Refining a nanobody against a Blattabacterium NlpC/P60 protein

The nanobody covers a patch of an NlpC/P60 family protein from Blattabacterium that takes in a helix and the loop after it, several neighbouring strands, and a helical stretch near the C-terminus. Every structure and outcome here is a computer prediction, and none is a laboratory measurement.

The target, possibly one domain of the protein, is: MEYKKKYERIFFRKKRNHSYNKKNSFHNSIIEKAKDYMYTPYKYGGNTKNGIDCSAFIKKIFASHKISLPRITSNQAKKGYFVPKKSIEKGDLLFFATGASKRKINHVGMVIHVDTHNIFFIHASTSNGVTISPFYQKYWNNRFITARRILYSS

The starting nanobody is: QVKLEESGGGLVQAGGSLRLSCAASERLSSLSITAWFRQAPGAEREFVAVIIFIGDITYYADSVKGRFTISRDNAKVTVYLQMNNLKREDTAVYFCAVQNYDEDSDEPPGKVYWGQGTQVTVSS

Backbone model:
Amino acid sequence: MEYKKKYERIFFRKKRNHSYNKKNSFHNSIIEKAKDYMYTPYKYGGNTKNGIDCSAFIKKIFASHKISLPRITSNQAKKGYFVPKKSIEKGDLLFFATGASKRKINHVGMVIHVDTHNIFFIHASTSNGVTISPFYQKYWNNRFITARRILYSS
Amino acid sequence: QVKLEESGGGLVQAGGSLRLSCAASERLSSLSITAWFRQAPGAEREFVAVIIFIGDITYYADSVKGRFTISRDNAKVTVYLQMNNLKREDTAVYFCAVQNYDEDSDEPPGKVYWGQGTQVTVSS
């Protein structure tokens, strides 16, 4: 029994490490692309480095890696599959309701870092343009609606 | 109201090193995010490096990877940019930018504060 449990633990660790390294390399590449947009001004309906909105930003960085996402934020929230809050990982999309309606998704960002206590995401914010924000800061955490993991092929 | 003072710029020969400092007027939170940007005459401001204080998570522009290192002090007052193997293309005014978060605020994310810049000039 102990040998079988040890073998299973070693096997799962090896398999998990391989998948983690491949996924991590892909997400690092997307994050590299996202850095080119840091502090690009916000512009509703915009899709360039002269002005970009939240869903255009996400669409653009995923498109650079041959993943097509919808232009509209609420449609982006329907892509991939649901991720429980406790399972959020680097590369996941976070969707928020920042307007008057507490249930209407109107904002999106991409997770760039996860640790035991913290999640950070990059997004085109209305106040600061493309920036990095802490998910567990009260403003963002109170407006969080759902997380999605986008499927990709290597 | 966070005030930032950059220092450590100057004239250096190609291949040389400089260390820039960005000193904040107050202790920054563990959620603070500090970045370095640079701007050469007639060019757009470009990203150089960023540090997220919690976990010391860092990202770099491709043009500086392996040569530049961003770090901060334990007191969360100063962020550094160590620049090694400097090239003529690194000549620019270097700016630090800080976004300091209040963990308990339910208001829109706070301002980004900018320093006035420090000149780095790399000669042949």

Residues are numbered sequentially along each chain, without an antibody numbering scheme. Initially, the binder's framework lies against the target's Met38 and Tyr39, CDR2 meets His113 and Phe120, and CDR3 runs along the stretch from Thr131 to Arg143. Each mutant is built from and compared with the reference, the best design so far.

The first mutant changes isoleucine 57 to phenylalanine, tyrosine 59 to valine and aspartate 102 to asparagine. Predicted affinity rises. In CDR2, Ile57 rests on the target's His113, whereas Phe57 settles among Ile31, Lys35, Ile112 and Ile132, whose hydrocarbon surfaces plausibly suit a ring. Val59 gives up the tyrosine's hydrogen bond to the target's Ile112 but reaches Met38, and binder Thr58 gains a backbone hydrogen bond to Lys35. In CDR3, Asn102 loses a backbone hydrogen bond to the target's Gln137. The credit cannot yet be divided, and all three replacements enter the reference.

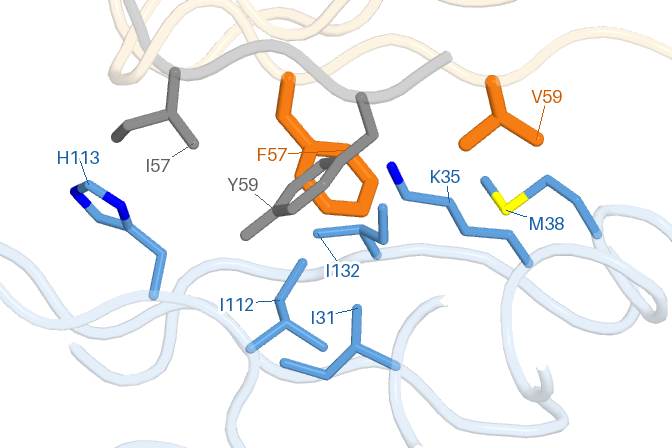
Isoleucine 57 to phenylalanine and tyrosine 59 to valine, with old side chains gray, new ones orange, and target residues including Ile31, Lys35, Met38 and Ile112 blue. In every panel, a dashed line is a polar contact in that particular model; the description keeps to bonds found in a majority of the models.

Next come leucine 31 to isoleucine, phenylalanine 57 to arginine and serine 105 to glycine, and predicted affinity falls sharply. Arg57 leaves the ring's site for the target's His113, perhaps because a positive charge is unwelcome among isoleucines and a lysine. In CDR1, the binder's Ile31 keeps the target's Pro134 but loses Phe120, while Gly105 preserves the backbone bond to Tyr139. The reference stands.

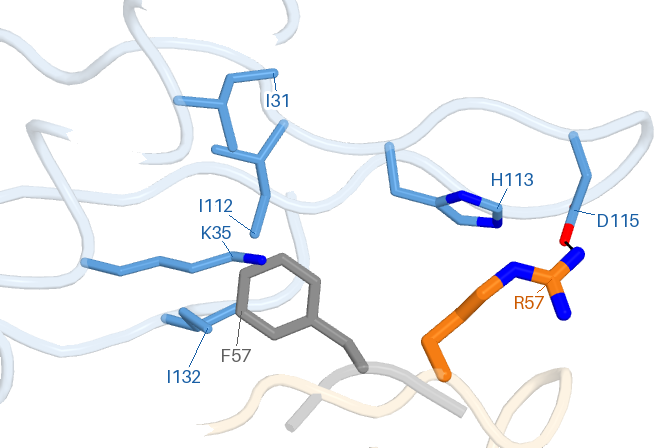
Phenylalanine 57 to arginine, with the target's Ile31, Lys35, Ile112, His113 and Ile132.

Changing aspartate 106 to threonine leaves predicted affinity about level. The CDR3 aspartate leans on the target's Lys138 and forms a salt bridge with Arg143, while the threonine only grazes Tyr139 and Arg143. Binder Asp104 moves against Lys138, which may compensate. The salt bridge appears dispensable, but the replacement is not kept.

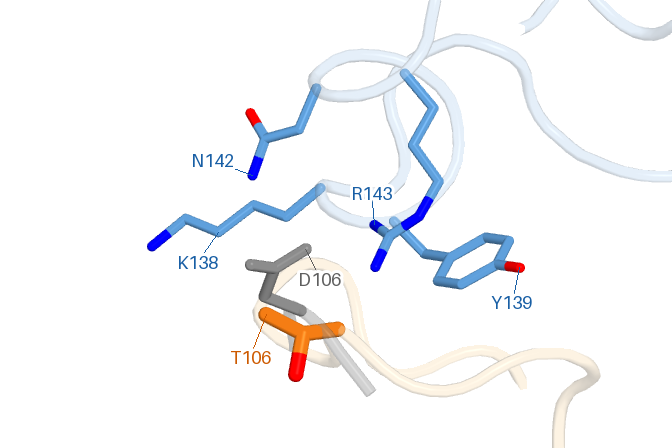
Aspartate 106 to threonine, near the target's Lys138, Tyr139, Asn142 and Arg143.

With glutamate 103 to methionine, predicted affinity again hardly moves. The methionine retains the backbone bond to the target's Lys138 and adds contact with Pro134, Tyr136 and Gln137. However, binder Leu31, Val50 and Ile52 each lose some packing, possibly cancelling the gain. The reference is unchanged.

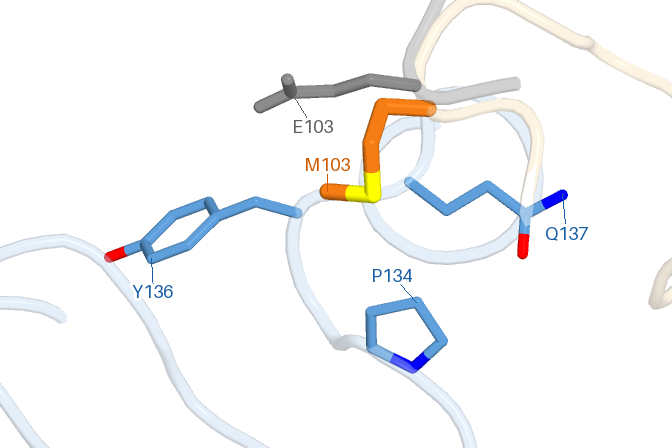
Glutamate 103 to methionine, beside the target's Pro134, Tyr136 and Gln137.

Leucine 31 to threonine, phenylalanine 53 to histidine and aspartate 106 to threonine together make predicted affinity rise. Thr31 touches the target's Phe120 and Pro134 as the leucine does, and CDR2 position 53 has no lasting contact either way. Thr106 stays against the target's Lys138 without the Arg143 salt bridge, while binder Asp104 forms one with Lys138 and Gln99 bonds to Thr131. Since Thr106 alone is neutral, the gain probably involves the other replacements or the combination. This becomes the reference.

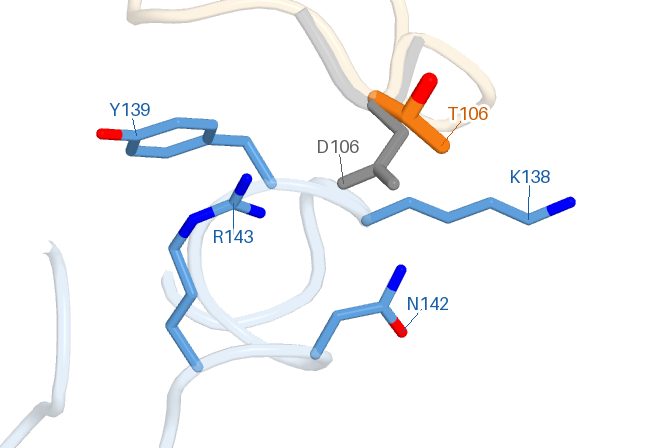
Aspartate 106 to threonine in this triple mutant, with the target's Lys138 and Arg143.

The next mutant takes phenylalanine 57 to isoleucine, valine 59 to tyrosine and asparagine 102 to aspartate. Predicted affinity falls steeply. With these starting residues restored, Ile57 returns to the target's His113 and Tyr59 regains its bond to Ile112, but the binder loses packing around Met38 and the Thr58 bond to Lys35. Position 102 only brushes the target's Gln137 in either form, which points toward CDR2 as the cause. The mutant is dropped.

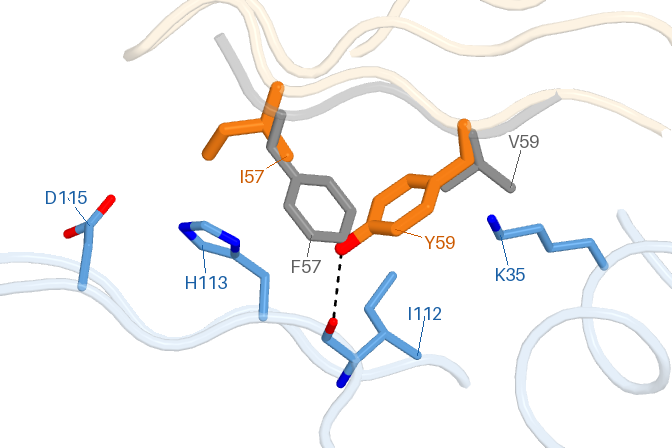
Phenylalanine 57 to isoleucine and valine 59 to tyrosine near the target's Lys35, Ile112 and His113, with the old binder overlaid on the new pose.

Combining phenylalanine 57 to leucine, threonine 58 to tyrosine and aspartate 104 to serine also brings a large fall in predicted affinity. Leu57, though hydrophobic, meets the target's His113 instead of filling the ring's site. Tyr58 loses the backbone bond to the target's Lys35, and Ser104 cannot form the salt bridge with Lys138. Any of these losses could matter, and none of the replacements is kept.

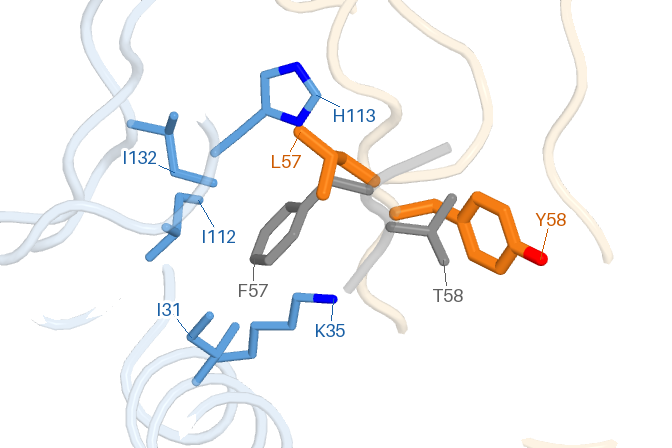
Phenylalanine 57 to leucine and threonine 58 to tyrosine, with the target's Ile31, Lys35, Ile112 and His113.

When the sole replacement is isoleucine 52 to valine, predicted affinity falls. This CDR2 isoleucine spans the target's His113, Phe120 and Ile132. Valine, one carbon smaller, no longer reaches His113, suggesting that the extra length fills useful space. Isoleucine stays.

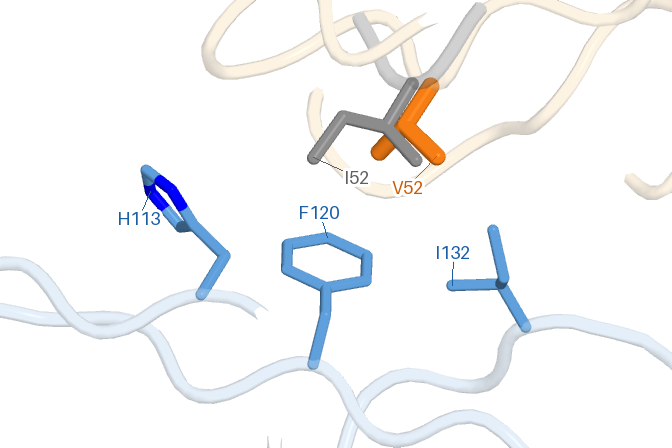
Isoleucine 52 to valine, against the target's His113, Phe120 and Ile132.

Serine 105 to threonine raises predicted affinity. Both residues make the same backbone bond to the target's Tyr139, so the direct contact does not explain the gain. The branched side chain may reshape CDR3: binder Asn100 takes over from Tyr101 in bonding to the target's Ile132 backbone and touching Pro134, and Gln99 gains a hydrogen bond to Tyr39. Thr105 joins the reference.

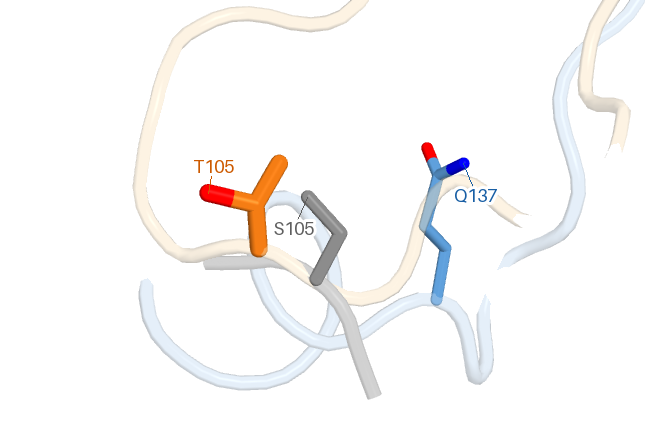
Serine 105 to threonine, near the target's Gln137.

After isoleucine 54 to phenylalanine, predicted affinity falls a long way. The CDR2 isoleucine only skims the target's His113, Asp115 and Asn118, whereas the ring presses on His113. Added contact does not account for the loss, though a bulky ring may sit poorly at this polar edge. The replacement is discarded.

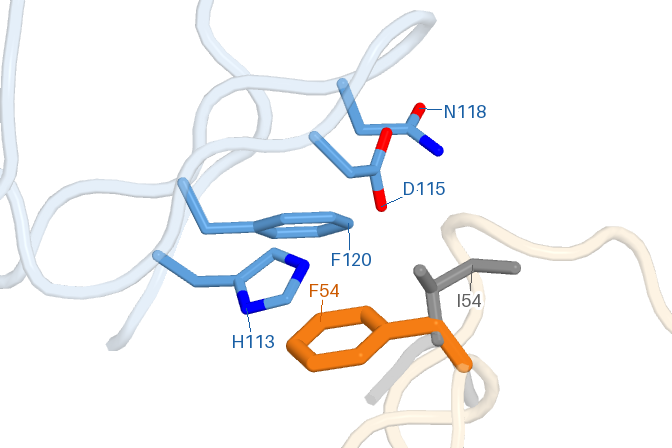
Isoleucine 54 to phenylalanine, with the target's His113, Asp115, Asn118 and Phe120.

Phenylalanine 57 to isoleucine is now made on its own, and the fall in predicted affinity is large. Ile57 trades the target's Ile31, Lys35, Ile112 and Ile132 for His113, and the binder's Thr58 loses its bond to Lys35. This isolates the value of the phenylalanine: hydrophobicity alone seems insufficient without the ring's size and shape. The reference keeps Phe57.

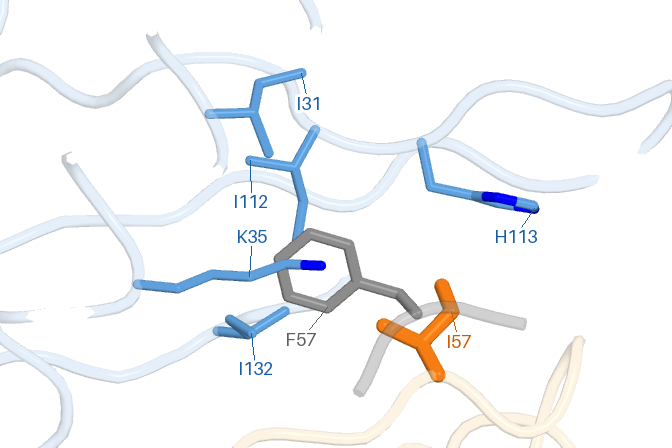
Phenylalanine 57 to isoleucine, with the target's Ile31, Lys35, Ile112, His113 and Ile132.

Glutamate 103 to serine, threonine 106 to aspartate and glutamate 107 to leucine leave predicted affinity much as it is. Ser103 meets the target's Gln137 and bonds to the Lys138 backbone, Asp106 gains a hydrogen bond to Asn142 and a salt bridge with Arg143, and position 107 stays at the fringe of Tyr139. These polar gains may merely replace bonds to water. The reference remains.

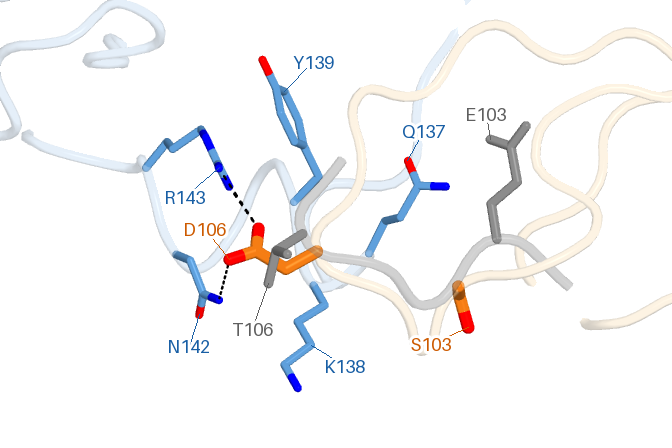
Threonine 106 to aspartate and glutamate 103 to serine, along the target's Gln137, Lys138, Asn142 and Arg143.

Another mutant carries isoleucine 54 to threonine, asparagine 100 to tyrosine and proline 108 to tryptophan, with little change in predicted affinity. Thr54 remains peripheral. Tyr100 exchanges the bond to the target's Ile132 backbone for bonds to Ser133 and Trp140, while Trp108 touches Ser127 in place of Tyr139. The binder also loses contacts with the target's Tyr39, so gains and losses may balance. Nothing is carried forward.

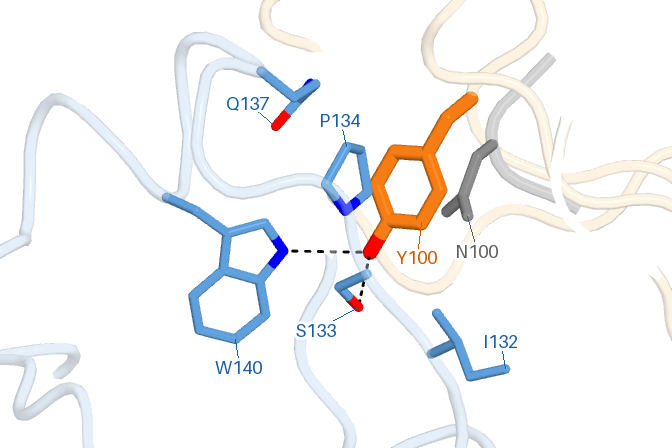
Asparagine 100 to tyrosine, among the target's Ile132, Ser133, Pro134, Gln137 and Trp140.

With isoleucine 33 to glutamine, phenylalanine 57 to glutamine and threonine 105 to tyrosine, predicted affinity falls heavily. In CDR1, Gln33 gains a hydrogen bond to the target's Thr131, but Gln57 makes only glancing contact with Lys35, and Tyr105 swaps the Tyr139 backbone bond for packing against Gln137. Losing the ring is a likely contributor, given its effect alone. The reference holds.

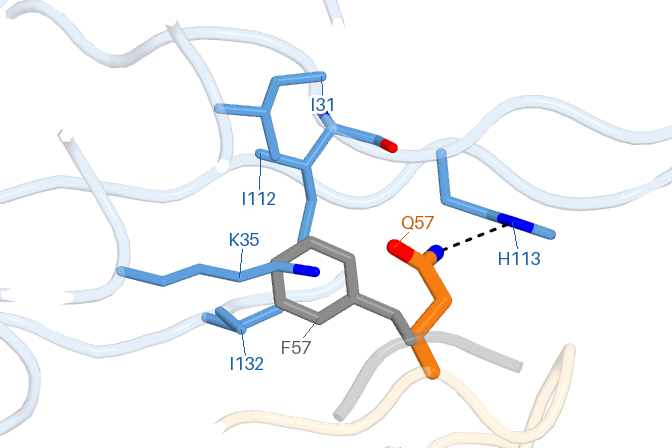
Phenylalanine 57 to glutamine, with the target's Ile31, Lys35, Ile112 and Ile132.

Isoleucine 33 to threonine, threonine 105 to serine and threonine 106 to isoleucine produce a steep fall in predicted affinity. Thr33 loses the isoleucine's light contact with the target, Ser105 undoes an earlier gain despite keeping its Tyr139 bond, and Ile106 lacks the backbone bond to Arg143. CDR2 loosens too, losing contacts with the target's Ile31, Lys35 and Met38. No single replacement can be blamed, and the mutant is set aside.

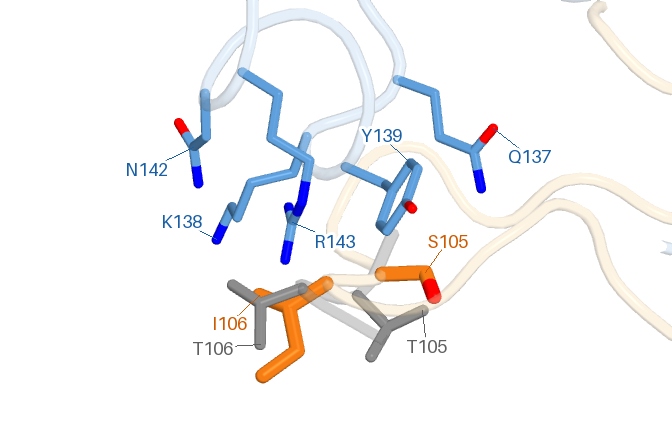
Threonine 106 to isoleucine and threonine 105 to serine, near the target's Lys138, Tyr139 and Arg143.

The best design is therefore the reference established by serine 105 to threonine. It differs from the start by Thr31, His53, Phe57, Val59, Asn102, Thr105 and Thr106, with a confidently modelled interface and much higher predicted affinity.

Its sequence is: QVKLEESGGGLVQAGGSLRLSCAASERLSSTSITAWFRQAPGAEREFVAVIIHIGDFTVYADSVKGRFTISRDNAKVTVYLQMNNLKREDTAVYFCAVQNYNEDTTEPPGKVYWGQGTQVTVSS

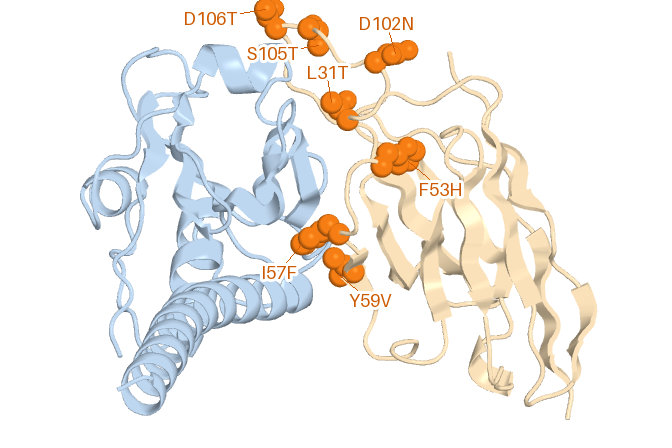
The final complex, with the target pale blue, the binder pale orange and side chains that differ from the start as orange spheres.

Against this target, the predictions favor phenylalanine at binder position 57, seated among the target's Ile31, Lys35, Ile112 and Ile132, and a full-length isoleucine at 52 reaching His113, Phe120 and Ile132. The binder's Phe37, Phe47, Val50 and Val59 supply hydrophobic cover around the target's Met38 and Tyr39, and its Thr58 backbone bonds to Lys35. In CDR3, the predictions prefer threonine to serine at 105, with polar Gln99 and Asn100 bonding to the target's Tyr39, Thr131 and Ile132, and prolines 108 and 109 lying against Tyr139. They give little reward for extra contacts at binder position 103 or a salt bridge from 106. They argue against shortening 52, placing phenylalanine at 54 and, most consistently, giving up the ring at 57 for an aliphatic, polar or charged side chain.